# Designing a nanobody against a Nudix hydrolase domain

The target is a Nudix hydrolase domain-containing protein from the Parcubacteria group: MSLRHAAAIIIRDQKVLLIKRSDQEDSEPNKWCAPNETLKEGERPADGVVRGVKEELAMRFTIEKQLLDHAYQEHTTFVFVGTADGDIVPALDEVSEYGWFSYGDAKQLVFAYDYDKVIENLHTLGLIEN

The starting binder is a 113-residue nanobody: DVQLQASGGGSVQAGGSLRLSCVASQNISIFLTVGWYRQVPGSQRERVALIFGESTFYAGSVEGRFTISRDNAKNSIYLQMNNLKPEDSAVYYCRAFRRSVYWGQGTQVTVSS

This is the structural model for those sequences.
């Protein structure tokens, strides 16, 4: 049981990349979140987020800055903002849909794991806009 | 608390240049983001340019023409606006964020054809 996760905030043209969890997921199916990965035992969060983006989206994530940790129940997600290279190739057993969302469009989504709070923080920072 | 004073607006013909300045009452290096926004009457304020860490972000309509910068020694944030167009006419506001959002009072830019 891992309580540590890492998430990638990928910004392009004032929009953030969000993924929709597969209907086959055991937890929070069909809900939206940022790309994220459960950390392996002893794995540094920065390494885990790069690995997760590569495995789930086939992209190379380059970290610019770490944001405040995101808490959900007893889980902690280490949140990183950066850029990603490559075309999106989603791992379809985990990701059923993806898109680039403005703040206004993202507010209409149903989020897993309180990721709506992450979205609000991105807007307050000025990273995404309506 | 933090105060921001924006200046450098004015009237200019299309194709001209202006440089906006925003002076902060505190060291600007403490902010997580600093940026410039603009507003035309009847519209919402829109982001023009933002500095976050080593990254800069621009609205698509100004990319390649506007440059945001900062000078920590002068506690100042700048917006260099080149090749101005009539659609760039607006009130320009500087913005800074750390734990709260701080806005400057705005400076009018008017671009005539």
């Amino acid at each position: 049981m891992s309580l540590r996760h890492a998430a990638a905030i990928i910004i392009r043209d004032q929009k953030v990349l969000l993924i929709k969890r597969s209907d086959q997921e055991d937890s929070e199916p069909n809900k939206w979140c940022a790309p994220n990965e459960t950390l392996k035992e002893g794995e540094r969060p920065a390494d885990g987020v790069v690995r997760g983006v590569k495995e789930e989206l086939a992209m190379r994530f380059t970290i610019e800055k770490q944001l405040l940790d995101h808490a959900y129940q007893e889980h902690t997600t280490f949140v990183f903002v950066g850029t990603a290279d490559g075309d999106i190739v989603p791992a379809l057993d985990e990701v059923s849909e993806y898109g680039w969302f403005s703040y206004g469009d993202a507010k209409q989504l149903v989020f897993a794991y309180d990721y709506d709070k992450v979205i609000e923080n991105l807007h307050t920072l000025g990273l995404i806009e309506n | 608390d933090v105060q921001l004073q924006a200046s450098g607006g004015g009237s200019v013909q299309a194709g001209g240049s202006l440089r906006l300045s925003c002076v902060a009452s505190q060291n600007i290096s403490i902010f997580l983001t600093v940026g410039w926004y603009r507003q035309v009457p009847g519209s919402q304020r829109e982001r023009v340019a933002l500095i976050f860490g080593e990254s800069t972000f621009y609205a698509g309509s100004v990319e390649g023409r506007f440059t945001i910068s900062r000078d920590n020694a002068k506690n100042s944030i700048y917006l260099q606006m080149n090749n101005l167009k009539p659609e760039d006419s607006a009130v320009y506001y500087c913005r800074a964020f750390r734990r709260s959002v701080y806005w400057g009072q705005g400076t009018q830019v008017t671009v005539s054809s």

The site centres on the target's C-terminal stretch, where helical H123, T124 and L125 lead into a loop containing G126, L127 and E129. Nearby lie target strand residues I11, E64, K65 and V81, and loop residues Q14 and L67. Numbering is sequential along each chain and follows no antibody convention.

Every structure and every effect on binding here is computed rather than measured. Each candidate is made from, and compared with, the best design so far, which we call the parent sequence.

1. Binder L32 in CDR1 rests against target L125, while V101 in CDR3 only grazes target T124. Which direction does predicted binding move with L32E and V101I? Upward, and both mutations enter the parent sequence. E32 still lies against L125 and I101 still grazes T124, so the contacts do not explain the gain, and neither mutation can claim it alone.

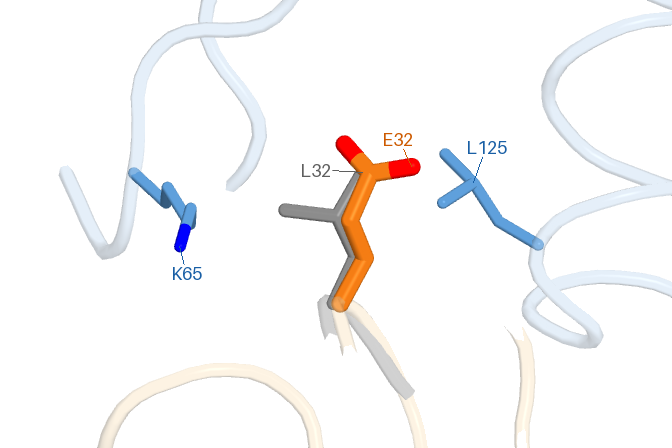
L32E beside target K65 and L125, with the old side chain gray, the new one orange and target residues blue. Dashes in these pictures mark polar contacts in a single prediction; the description keeps to bonds found in a majority of the models.

2. Binder T33 in CDR1 touches target L125 and hydrogen-bonds to its backbone; R95 in CDR3 bonds to the backbone of target T124. How does a candidate with T33R and R95Y stack up against the parent sequence? Far behind on predicted binding, so we drop it. It has no reliable placement on the target, perhaps because the new side chains cannot reproduce those backbone bonds.

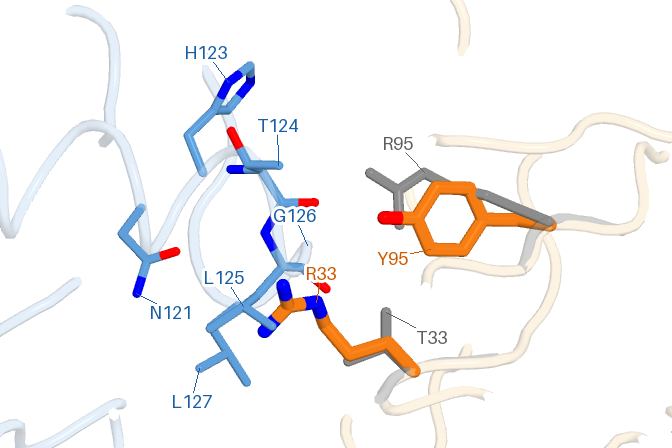
T33R and R95Y overlaid on the parent's pose, near target T124, L125 and G126.

3. Alongside R95 and its bond to target T124, the binder's CDR3 sets F97 against T124 and L125. Do R95Y and F97Y make the association less stable? Yes, much less stable in the prediction, and the parent sequence stands. No dependable bound arrangement emerges. Suspicion falls on R95Y, shared with the previous candidate, though neither isolates it.

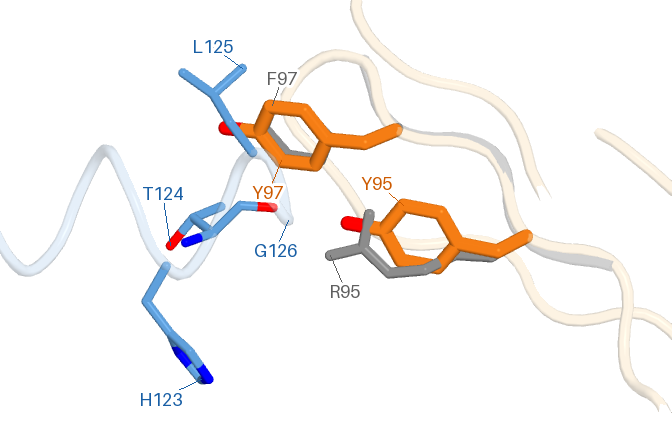
R95Y and F97Y overlaid on the parent's pose, near target T124 and L125.

4. In the parent's CDR2, F52 covers target K65, L67, V81 and L127, and S55 hydrogen-bonds to target E64. Do F52S and S55G make this a better binder? No, it is predicted to be far worse and is discarded. Its position becomes uncertain, plausibly because a nonpolar ring and a bonding hydroxyl disappear together.

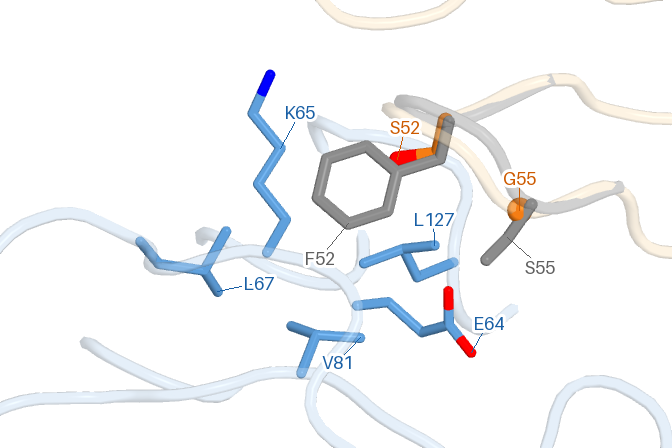
F52S and S55G overlaid on the parent's pose, near target E64, K65, L67, V81 and L127.

5. Binder E32 leans on target L125. Give me a call on E32F: keep, cut, or indifferent? Cut; predicted binding worsens sharply, leaving no trustworthy contacts to inspect. Since both leucine and glutamate fit here, the trouble may be the bulk and rigidity of a ring.

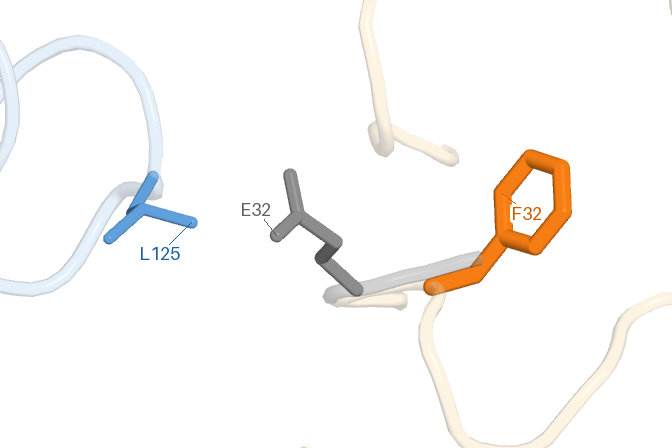
E32F overlaid on the parent's pose, beside target L125.

6. Binder L50 in CDR2 sits against target G126 and L127. Which way does predicted binding go with L50Y? Steeply downward, so leucine stays. The modelled complex is unreliable, but glycine lets a partner approach the backbone closely, and there may be no room left for tyrosine.

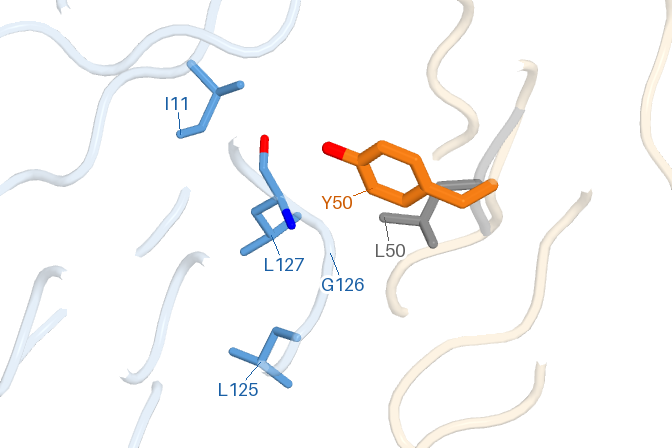
L50Y overlaid on the parent's pose, near target I11, G126 and L127.

7. Return to binder T33, which touches target L125 and bonds to its backbone. How does T33V compare with the parent sequence? It falls far behind on predicted binding and is rejected, with no convincing bound position. Valine has nearly threonine's shape but lacks its hydroxyl, which suggests that the hydrogen bond matters.

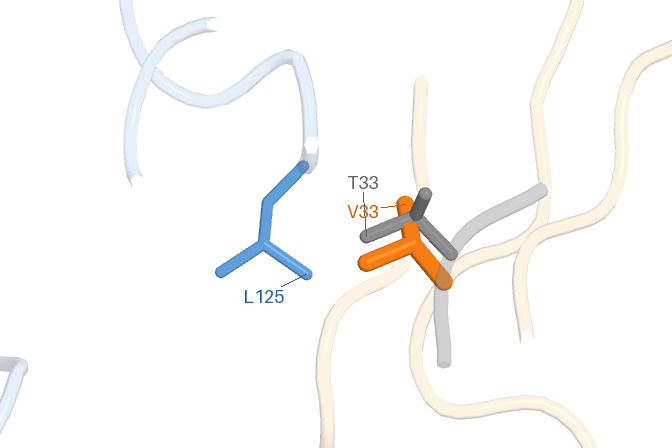
T33V beside target L125.

8. Binder F52 spans target K65, L67, V81 and L127, while F97 meets target T124 and L125. Do F52G and F97L destabilize the association? Yes, greatly, according to the prediction, and neither is kept. Where this candidate would sit is unclear. Lost packing at either position could be responsible.

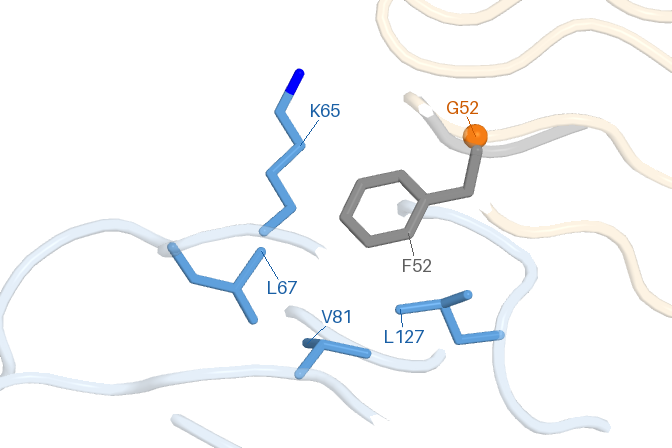
F52G overlaid on the parent's pose, near target K65, L67, V81 and L127.

9. Binder F57 in CDR2 presses on target I11 and L127, and I101 brushes target T124. Do F57W and I101V give us a better binder? No, the prediction is a far worse one with no settled placement, so the parent sequence holds. Valine was already accommodated at 101 in the starting design, making the bulky tryptophan the likelier cause, though it is not tested alone.

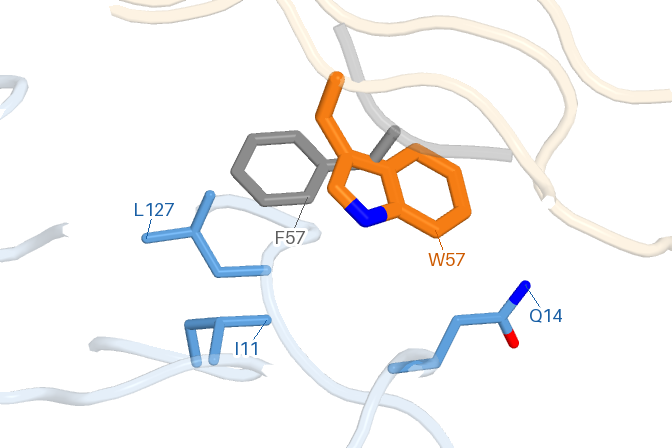
F57W near target I11, Q14 and L127.

10. Consider binder F52 again, against target K65, L67, V81 and L127. What is your call on F52L: keep, cut, or indifferent? Keep; predicted binding improves, and L52 joins the parent sequence. Leucine retains K65 and L127 while giving up L67 and V81. Those losses do not explain a gain, but a smaller nonpolar side chain may settle in more comfortably.

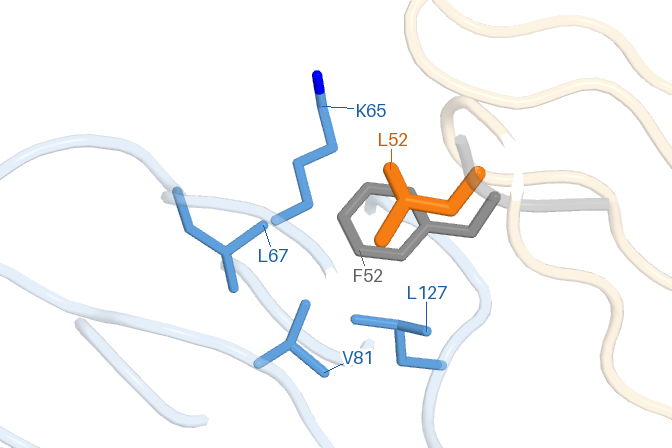
F52L near target K65, L67, V81 and L127.

11. Binder S55 hydrogen-bonds to target E64, and F57 lies against target I11 and L127. Where does predicted binding move with S55R and F57S? Far downward, and both are dropped. No credible complex emerges. Arginine could in principle pair with E64, but it may be too long here, or the loss of the ring may outweigh any benefit.

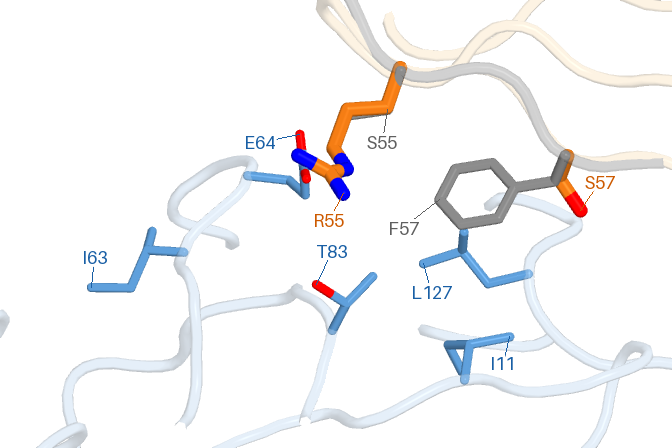
S55R and F57S overlaid on the parent's pose, near target I11, E64 and L127.

12. Binder E32 and F97 both touch target L125, and F97 also reaches T124. How does a candidate with E32M and F97L measure up to the parent sequence? It trails badly in predicted binding, cannot be placed reliably and is set aside. F97L appears in a second large loss, hinting that 97 needs a ring, but each time another mutation could be to blame.

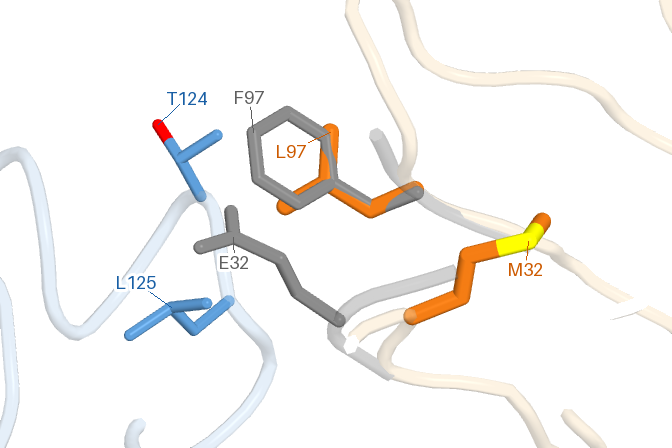
E32M and F97L overlaid on the parent's pose, near target T124 and L125.

13. Binder I101 makes only glancing contact with target T124. Does I101T make the association less stable? Yes, predicted stability falls, so isoleucine stays. T101 has no persistent target contact, although binder framework residue R47 gains a backbone hydrogen bond with target Q14. That bond apparently does not compensate, and a larger, nonpolar residue may suit this edge better.

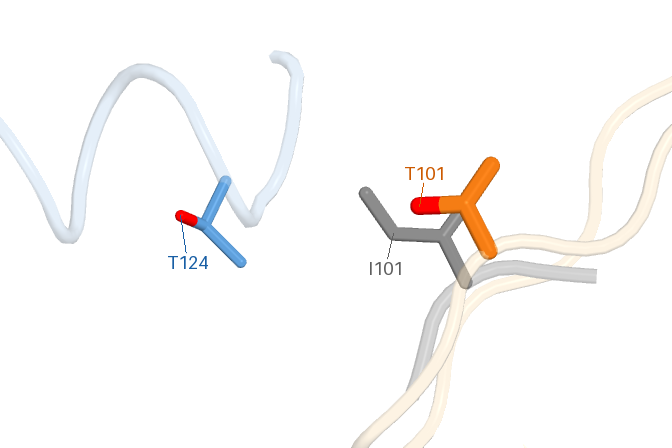
I101T near target T124.

14. Back to binder F57, resting on target I11 and L127. Does F57Y make this a better binder? Yes, in the prediction it does, and Y57 is carried forward. It no longer packs against I11, but keeps L127 and adds a hydrogen bond to target E64. The likely benefit is a hydroxyl that reaches the acidic side chain while the ring keeps a nonpolar partner.

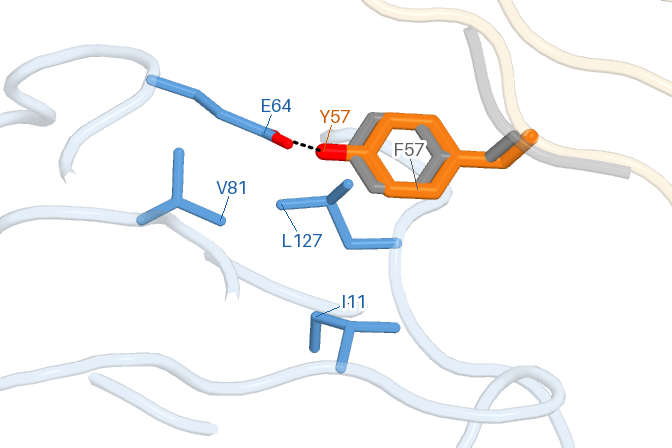
F57Y near target I11, E64, V81 and L127.

15. Binder L52 nestles against target K65 and L127. Would you keep L52V, cut it, or be indifferent? Cut it; predicted binding is far worse, and the bound arrangement is uncertain. Valine is shorter than leucine or phenylalanine and branches closer to the backbone, so it may fail to reach this surface.

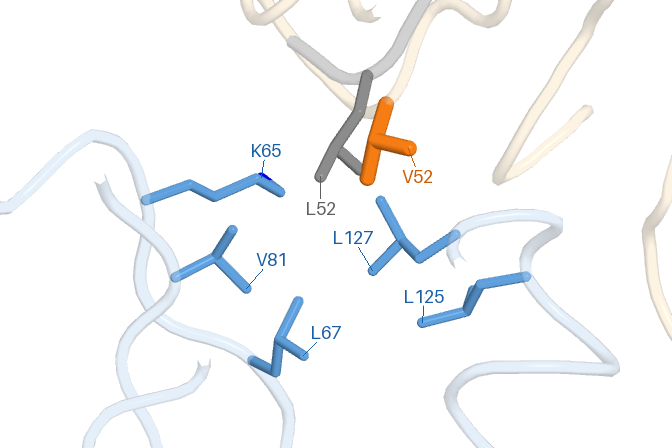
L52V near target K65, L67, V81 and L127.

16. In the binder's CDR3, F97 lies on target T124 and L125, while R98 has no lasting target contact. Which direction does predicted binding take with F97Y and R98S? Upward, and both are kept. Y97 touches the same residues and S98 makes no regular contact, so the contacts leave the gain unexplained and the credit undivided. Tyrosine's fit here adds to the suspicion of R95Y in candidate 3, though the surrounding sequence differs.

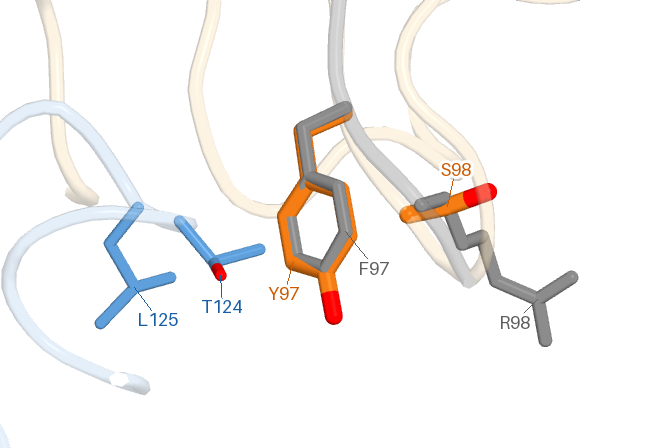
F97Y and R98S with target T124 and L125.

The best design overall carries L32E, F52L, F57Y, F97Y, R98S and V101I: DVQLQASGGGSVQAGGSLRLSCVASQNISIFETVGWYRQVPGSQRERVALILGESTYYAGSVEGRFTISRDNAKNSIYLQMNNLKPEDSAVYYCRAYSRSIYWGQGTQVTVSS

Its predicted binding is far better than the starting nanobody's, and its interface is modelled with confidence.

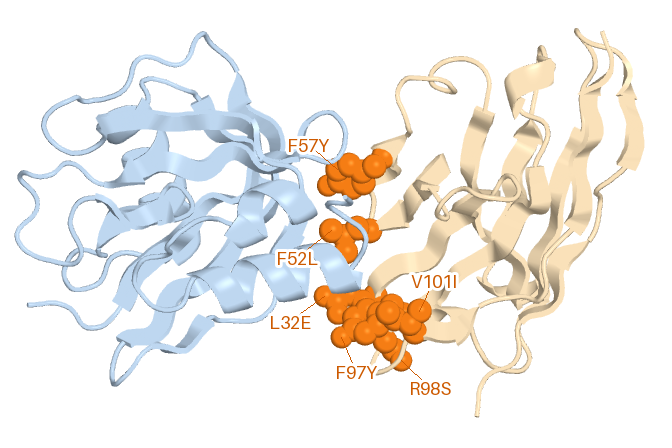
The whole final complex, with the target pale blue, the binder pale orange and side chains that differ from the start as orange spheres.

So what does this target want from a binder? The predictions favor hydrogen bonds to the backbone of its C-terminal stretch: binder R95 to target T124, T33 to L125, and R47 to G126 and L127. Of these, only T33 is probed alone, and its hydroxyl appears important. Binder hydroxyls also meet the target's acidic residues, with S55 and Y57 bonding to E64 and the untested framework residue Y37 to E129.

Around those bonds, the predictions favor closely sized packing: leucines at binder 50 and 52 and tyrosine at 57 against target L127, and probably an aromatic ring at 97 against T124 and L125. At the edges, glutamate is accommodated at binder 32, and isoleucine is preferred to threonine at 101.

The same predictions argue against phenylalanine at binder 32, tyrosine at 50, and valine at 33 or 52. Replacing R95, putting glycine or serine at 52, tryptophan or serine at 57, or leucine at 97 also looks risky, though that evidence comes only from paired mutations.